# Swaps in an antibody Fv against a Pseudorhodoferax HotDog domain protein

The target is the acyl-CoA thioesterase-like N-terminal HotDog domain-containing protein from Pseudorhodoferax sp. Leaf274.

Target sequence: MVAGFAESAATLHLIEAIGGAKFPKCIDFSIDYLRSGRPEDTYASCEIVRLGARVALVQVRCWQGKGPDQPITVARGNFLLTEANP

Starting Fv, with heavy (HC) and light (LC) chains each numbered sequentially: VH: QVQLVQSGAEVRKPGASVKVSCKASGDGFRYSYISWVRQAPGQGLEWMGSITIIYGKLAYAQKFQGRVTITADESTSTAYMELSSLRSEDTAIYYCARGWAPLYFLRSWGKGTLVTVSS VL: DIQMTQSPSTLSASIGDRVTITCRASEGIYTNVAWYQQKPGKAPKLLIYKASNLASGAPSRFSGSGSGTDFTLTISSLQPDDFATYYCQQTNSPPYTFGGGTKLEIK

Computed backbone of the complex, before any changes:
């Protein structure tokens, strides 16, 4: 659940950042579960750590009511930037 | 290469319905924003409605509200548009077009499906 | 609904000319405008997104500008391949309406 949410958030963040010029395909994704999630809304804060021509690295912090500085999950993923329209 | 392949031309009588398909190739269908846009002979482009796949979010132009139904099937990477209660002024080329969520501009377009409504 | 008023409806120009096409939104839409080119018998093709970003594969002689309500598409030096109909579209809020189009003809 949280892993799929984090990957989707990173993908959407990259799409917006590059204007949809390329489609970011997840190559790998690492997740650290810091604490148990509660049955409440979960939010994601994304940071593009590196945006190259062919590969991007995104860090994701998933959090609940206490904000992104107290995440329940942190994740990091590499994305291959593939041609959306050749 | 990303392509949108639309179903073939249709002829209908007034009052009938038509359903046009739009199959997307390539990765990332879940992240697609699919719009349906029509163009009557000699006329401009007219936005009909859209679906954002990942959110399951639909939007329709008021002119078509109640007559148009947009759906999608992730397992076949296919979007559909059904227009009911057809009239002669519905004769047009119907395009599907794709952008990537969360953006709404249309990077890829199908070749169009001619729908002719005649008595 | 946001109306997009595009002008002129028809434009005659010569090869090499600088051409400007305008689009006005009925309310502020920030930079949420796309421009498309359509040739007879073909589907539209994206040229400009977010008012000023050139789409991949679009010639560099095309540029866009504007924010708020007034937007322009410019062709710096008209080429034979540019004779087509051009449409703006607002991408701010649904329904994502198109302008009426500008047919660009050879003089």
């Amino acid at each position: 659940m949280v892993a799929g949410f984090a990957e989707s958030a990173a993908t959407l963040h990259l799409i917006e950042a590059i204007g949809g010029a390329k489609f970011p395909k997840c190559i790998d994704f690492s997740i650290d579960y810091l604490r148990s999630g509660r049955p409440e809304d979960t939010y994601a804060s994304c940071e593009i750590v590196r945006l190259g021509a062919r590969v991007a690295l995104v860090q994701v912090r998933c959090w609940q009511g206490k904000g992104p500085d107290q995440p329940i999950t942190v994740a990091r993923g590499n994305f291959l930037l593939t041609e959306a329209n050749p | 290469q990303v392509q949108l392949v639309q179903s073939g031309a249709e002829v209908r009588k007034p009052g009938a319905s038509v359903k046009v398909s739009c199959k997307a190739s390539g990765d990332g269908f879940r992240y697609s924003y699919i719009s349906w846009v029509r163009q009557a002979p000699g006329q401009g482009l007219e936005w009909m409605g859209s679906i954002t796949i990942i959110y399951g979010k639909l939007a329709y132009a008021q002119k078509f509200q109640g007559r148009v139904t947009i759906t999608a099937d992730e397992s076949t990477s296919t979007a559909y548009m059904e227009l009911s209660s057809l009239r002669s002024e519905d004769t047009a080329i119907y395009y599907c077009a794709r952008g990537w969520a969360p953006l709404y501009f249309l990077r890829s377009w199908g070749k169009g499906t001619l729908v002719t409504v005649s008595s | 609904d946001i109306q997009m008023t595009q002008s002129p409806s028809t434009l005659s120009a010569s090869i090499g000319d600088r051409v400007t096409i305008t689009c006005r939104a009925s309310e502020g839409i920030y930079t949420n405008v796309a421009w498309y080119q359509q040739k007879p018998g073909k589907a539209p093709k994206l040229l400009i997104y977010k008012a000023s970003n050139l789409a991949s594969g679009a010639p560099s002689r095309f540029s866009g500008s504007g924010s708020g309500t007034d937007f322009t598409l410019t062709i710096s030096s008209l080429q034979p391949d540019d004779f087509a109909t051009y449409y703006c579209q607002q991408t701010n809020s649904p329904p994502y309406t198109f302008g009426g189009g500008t047919k660009l003809e050879i003089k």

All structures and effects on binding here are computed, so take them as plausible estimates rather than measurements.

## Trial 1: HC G28N and HC R30T

HC G28N with HC R30T: a large predicted regression from the starting design, our initial reference. In CDR-H1, HC G28 grazes target F23 and HC R30 hydrogen-bonds to target S8. The variant cannot be placed reliably, so its contacts are unknown. Threonine may be too short to reach S8, or the loop may need glycine's flexibility.

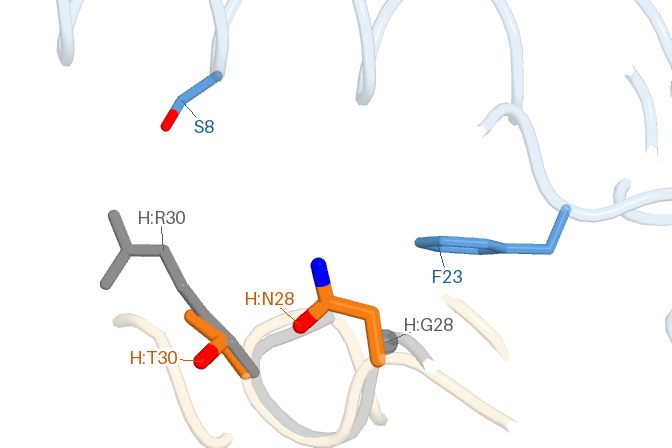
HC G28N and R30T laid onto the reference pose near target S8 and F23, with old side chains gray, new ones orange and target residues blue. Dashes in these pictures mark polar contacts in a single prediction; a bond that most other predictions lack is treated as absent in the text.

## Trial 2: HC G28V and HC Y31L

On this prediction, HC G28V with HC Y31L would make binding much weaker. The reference's HC Y31 lies against target helix residues S8, T11, L12 and I15 and strand residue F23, and hydrogen-bonds to S8. Again no dependable pose emerges. Leucine may cover this patch less well than a flat ring, though branched valine could also strain the loop.

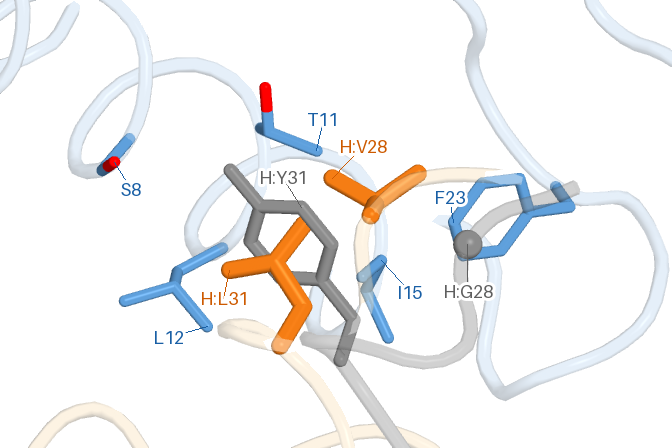
HC Y31L and G28V with target S8, T11, L12, I15 and F23.

## Trial 3: HC Y31N and HC S108H

Relative to the reference, HC Y31N with HC S108H is predicted to weaken the association greatly. The swaps replace the CDR-H1 ring and a CDR-H3 serine that hydrogen-bonds to target N85, and the resulting pose is too uncertain to read. Small, polar asparagine seems a poor partner for target L12, I15 and F23, but the histidine may share the blame.

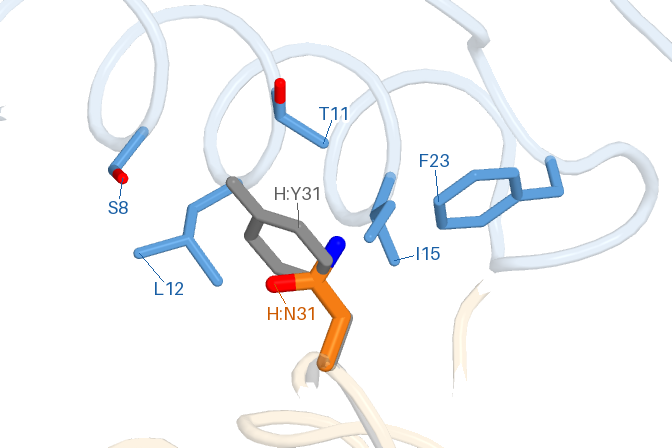
HC Y31N laid onto the reference pose beside target S8, T11, L12, I15 and F23.

## Trial 4: HC F105M and HC S108Q

HC F105M with HC S108Q: a predicted improvement, so both swaps enter the reference. HC M105 only brushes target G19, as the phenylalanine does, while HC Q108 gives up the serine's hydrogen bond to target N85 and finds no lasting partner. These contacts do not explain the gain.

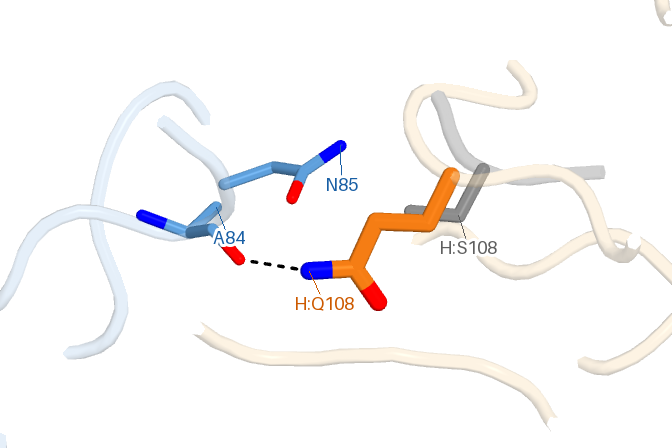
HC S108Q near target A84 and N85.

## Trial 5: HC Y31F and HC R107F

As modelled, HC Y31F with HC R107F would make binding stronger, and both are carried forward. HC F31 loses the hydrogen bond to target S8 and the contact with I15 but stays against S8, T11, L12 and F23. At HC 107, arginine's hydrogen bonds to the target G19 and G20 backbone give way to a ring resting on A21, A84 and N85.

Nearby, HC W100 leaves target G20 to touch A21 and hydrogen-bond to its backbone, and the HC V2 backbone bonds to target N85. HC P102 loses target L12, and HC L103 loses target E16. The gain may come from better seating of CDR-H3, though neither swap is tested alone.

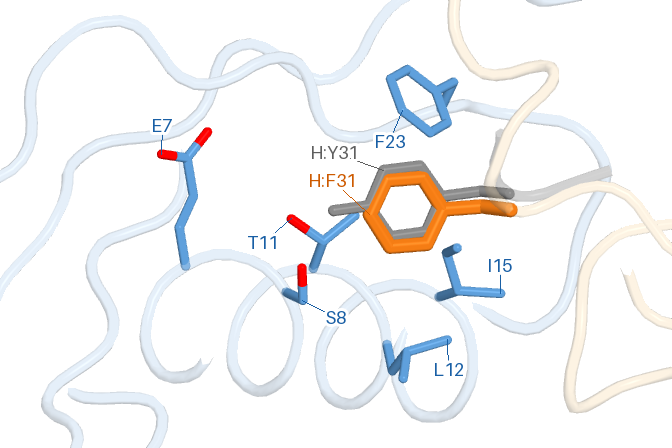
HC Y31F with target S8, T11, L12, I15 and F23.

## Trial 6: HC G28M and HC P102M

Compared with the reference, HC G28M with HC P102M sharply weakens the predicted association. HC M28 now leans on target F23, but HC M102 only skims target E16, whereas proline sits against both I15 and E16. HC W100 loses its hold on target A21, and HC V2 its bond to target N85. New contacts from HC F31 to target I15 and LC S56 to target E83 apparently cannot compensate. Replacing either glycine or proline could change a loop's shape.

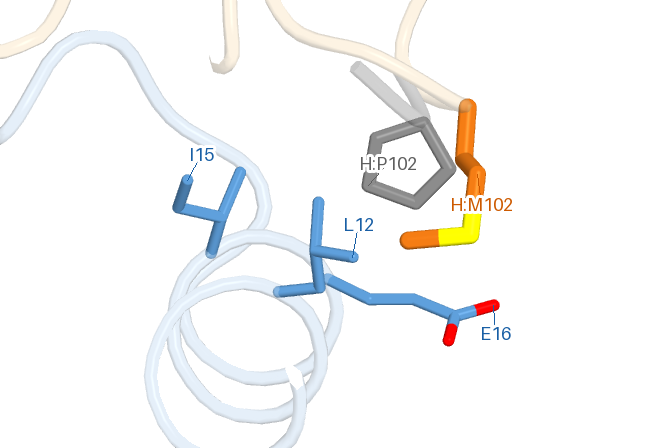
HC P102M beside target L12, I15 and E16.

## Trial 7: HC P102K and LC T31K

HC P102K with LC T31K: a computed improvement, and the pair joins the reference. HC K102 gives up proline's contact with target I15 but lies along E16 and forms a salt bridge with it, while HC F31 regains I15. LC 31 makes no stable target contact before or after, so the salt bridge is the likelier cause. Proline is evidently dispensable here, and lysine offers the acidic E16 a complementary charge that methionine lacks.

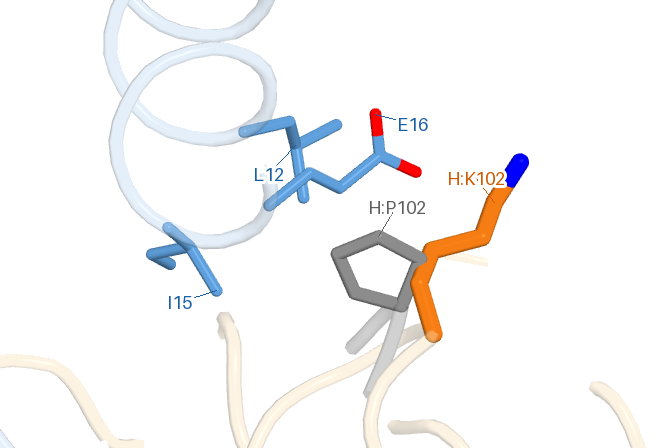
HC P102K beside target L12, I15 and E16.

## Trial 8: HC W100L and HC F107M

On this prediction, HC W100L with HC F107M would make binding far weaker. The reference's HC W100 touches target I15, A21, F23 and A84 and hydrogen-bonds to the backbone of A21 and K22. Leucine keeps only I15 and F23. HC M107 holds target A84 but trades A21 for N85.

HC Q108 gains a bond to the target A84 backbone, while HC V2, D27 and M105 lose contacts with target N85, F23 and G20, respectively. Removing both aromatic side chains probably leaves this part of the interface underfilled.

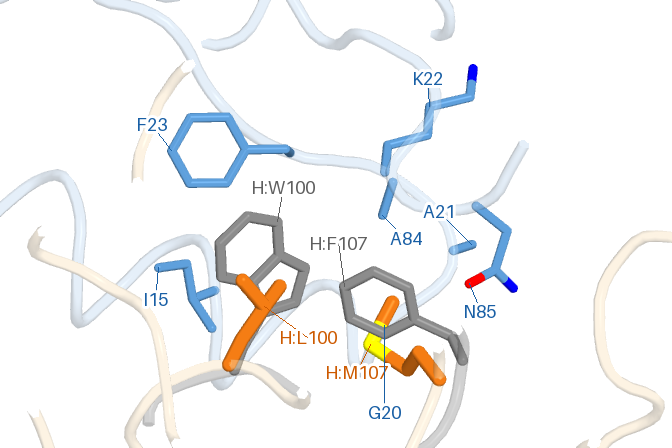
HC W100L and F107M with target I15, A21, K22, F23, A84 and N85.

## Trial 9: HC F31Y and HC L103P

Relative to the reference, HC F31Y with HC L103P weakens the modelled association. Tyrosine keeps the ring's contacts and restores the hydrogen bond to target S8, but proline loses leucine's contacts with target I15 and G19. HC W100 lets go of target A21 and bonds to the G20 backbone. LC Y49 also bonds there while losing target G19, and HC F107 reaches target N85. These shifts cluster around CDR-H3, making proline the likelier culprit.

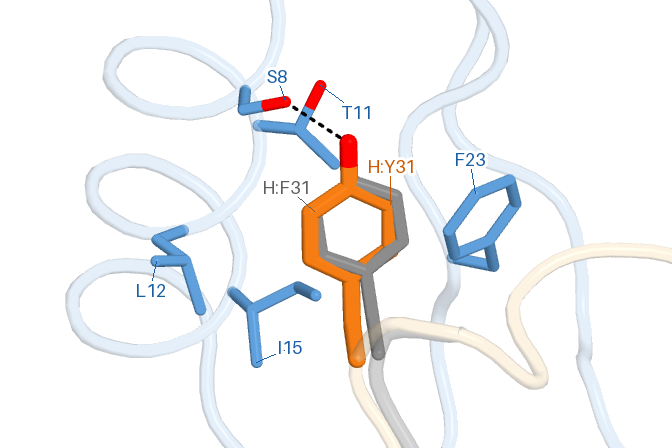
HC F31Y with target S8, T11, L12, I15 and F23.

## Trial 10: HC F31Y and HC M105Q

HC F31Y with HC M105Q: essentially no predicted change, so the reference stays. HC Y31 again adds a hydrogen bond to target S8, and HC Q105 exchanges methionine's contact with target G20 for a bond to the G19 backbone. Such bonds may only repay the cost of taking polar groups out of water. Unless the swaps cancel each other, either ring serves at HC 31.

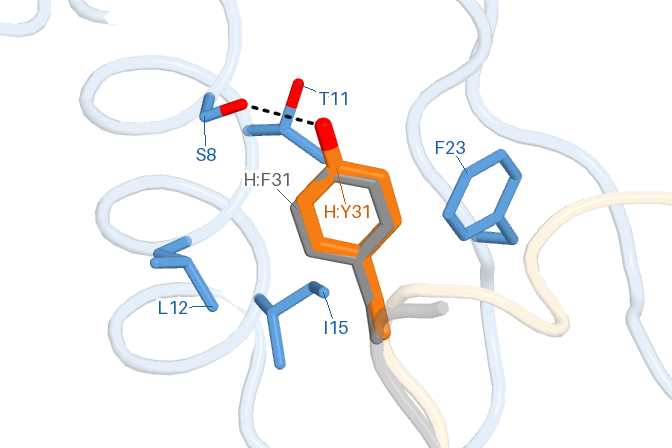
HC F31Y against target S8, T11, L12, I15 and F23.

## Trial 11: HC I53V and HC F107R

As computed, HC I53V with HC F107R would make binding much weaker. HC 53, in CDR-H2, has no persistent target contact in either form. Arginine at HC 107 recovers its bonds to the target G19 and G20 backbone but abandons A21 and A84. HC W100 shifts back to target G20, losing its contact with A21 and its bonds to A21 and K22. This mirrors trial 5 and suggests that HC F107 helps position the tryptophan, although an indirect effect of the valine remains possible.

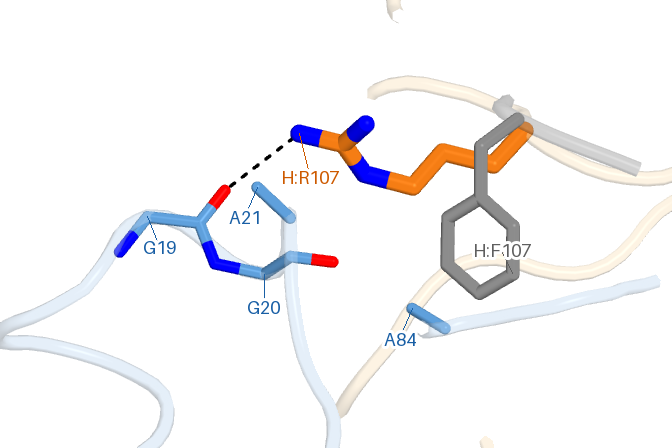
HC F107R near target G19, G20, A21 and A84.

## Trial 12: HC Y55T and HC L103A

Against the reference, HC Y55T with HC L103A is expected to weaken the association. HC T55 loses only a glancing contact with target L12. HC A103 hardly reaches target G19 and misses I15, both of which leucine covers, while HC M105 picks up target A21. Together with trial 9, this suggests that leucine's nonpolar reach matters at HC 103.

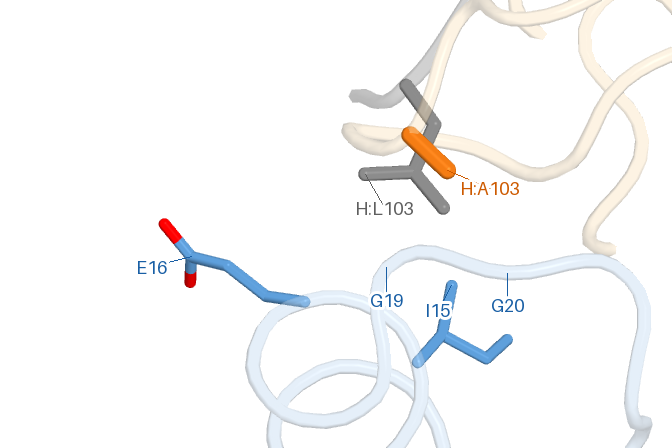
HC L103A near target I15, E16, G19 and G20.

## Trial 13: HC W100F and HC M105Q

HC W100F with HC M105Q: a predicted step back from the reference. HC F100 retains target I15, F23 and A84 but loses A21 and, lacking the indole NH, the backbone hydrogen bonds. HC Q105 again trades target G20 for a bond to the G19 backbone, and HC F107 slides from target A21 to N85. Since the glutamine appears tolerated in trial 10, losing tryptophan probably accounts for the decline.

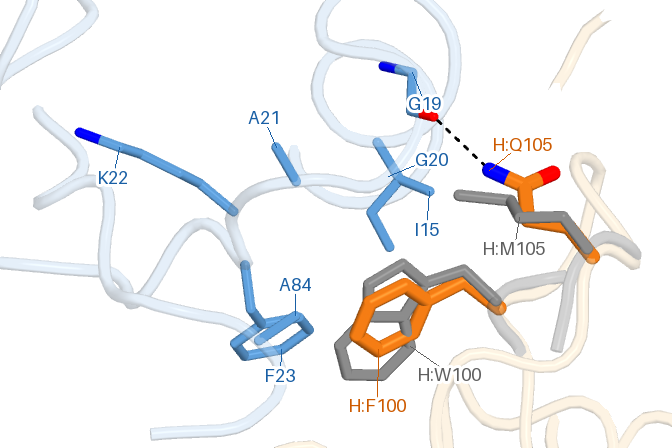
HC W100F and M105Q with target I15, G19, G20, A21, K22, F23 and A84.

## Trial 14: HC W100F and LC Y49K

On this prediction, HC W100F with LC Y49K would make binding far weaker. HC F100 and F107 behave as in trial 13. The framework residue LC Y49 lies over target G19 and G20, whereas lysine offers only a hydrogen bond to the G19 backbone. HC D27 also loses target F23, and HC M105 loses target G20. The steeper drop hints that lysine adds its own cost, at least when the tryptophan is absent.

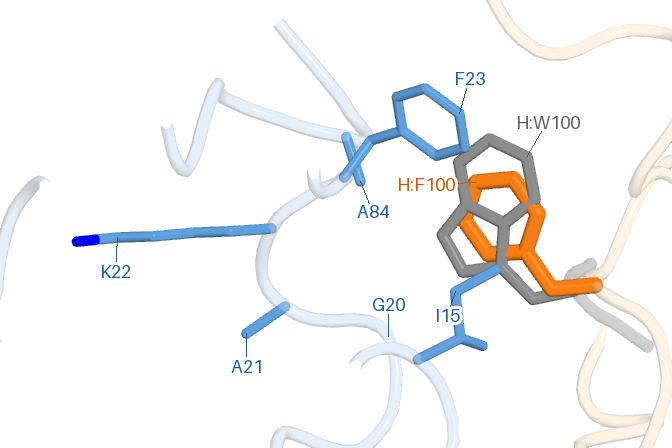
HC W100F with target I15, G20, A21, K22, F23 and A84.

## Trial 15: HC Y55Q and LC Y49H

Relative to the reference, HC Y55Q with LC Y49H leaves the predicted association about the same, and neither is kept. HC Q55 drops the faint contact with target L12, which supports blaming the alanine in trial 12. LC H49, like lysine, replaces tyrosine's contacts with a bond to the target G19 backbone. That exchange therefore seems tolerable, and histidine may fare better because it is flat and mostly uncharged, though the accompanying swaps differ.

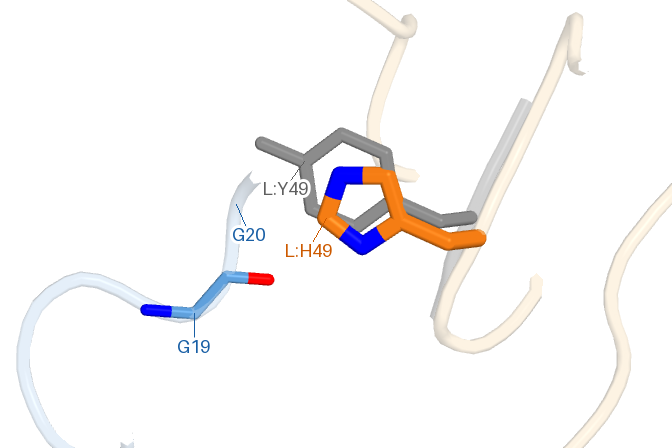
LC Y49H beside target G19 and G20.

## The final design

The best design comes from trial 7 and carries HC Y31F, P102K, F105M, R107F and S108Q, plus LC T31K. It is predicted to bind far better than the start, with a confidently modelled interface.

Final sequence: VH: QVQLVQSGAEVRKPGASVKVSCKASGDGFRFSYISWVRQAPGQGLEWMGSITIIYGKLAYAQKFQGRVTITADESTSTAYMELSSLRSEDTAIYYCARGWAKLYMLFQWGKGTLVTVSS VL: DIQMTQSPSTLSASIGDRVTITCRASEGIYKNVAWYQQKPGKAPKLLIYKASNLASGAPSRFSGSGSGTDFTLTISSLQPDDFATYYCQQTNSPPYTFGGGTKLEIK

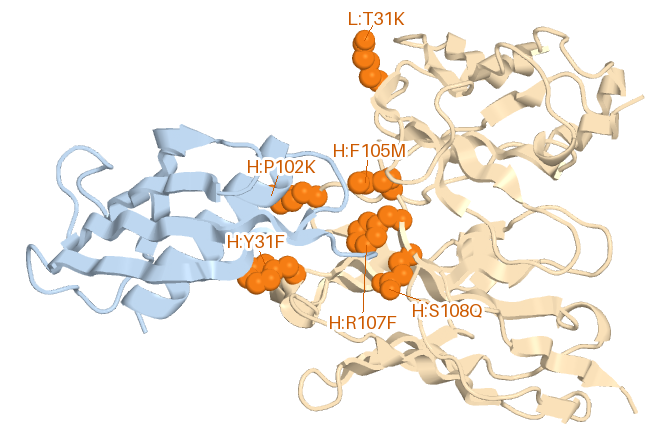
The final complex, with the target pale blue, the binder pale orange and side chains that differ from the start as orange spheres.

## What this target wants

The predictions favor an aromatic core: phenylalanine or tyrosine at HC 31 against the target helix and F23, tryptophan at HC 100 bonding to the target A21 and K22 backbone, and phenylalanine at HC 107 over target A21 and A84. Around it they favor lysine at HC 102 opposite target E16 and leucine at HC 103 on target I15 and G19. The best design also keeps the HC D27 salt bridge to target K25 and the HC R30 bond to target S8. HC 55 and 105 look more forgiving, and LC 49 seems to accept tyrosine or histidine.

Because the swaps come in pairs, each preference is an inference. With that caveat, the predictions argue against leucine or asparagine at HC 31, smaller residues at HC 100 or 103, methionine at HC 102, lysine at LC 49, replacing HC G28, and trading the HC 107 ring for arginine's hydrogen bonds.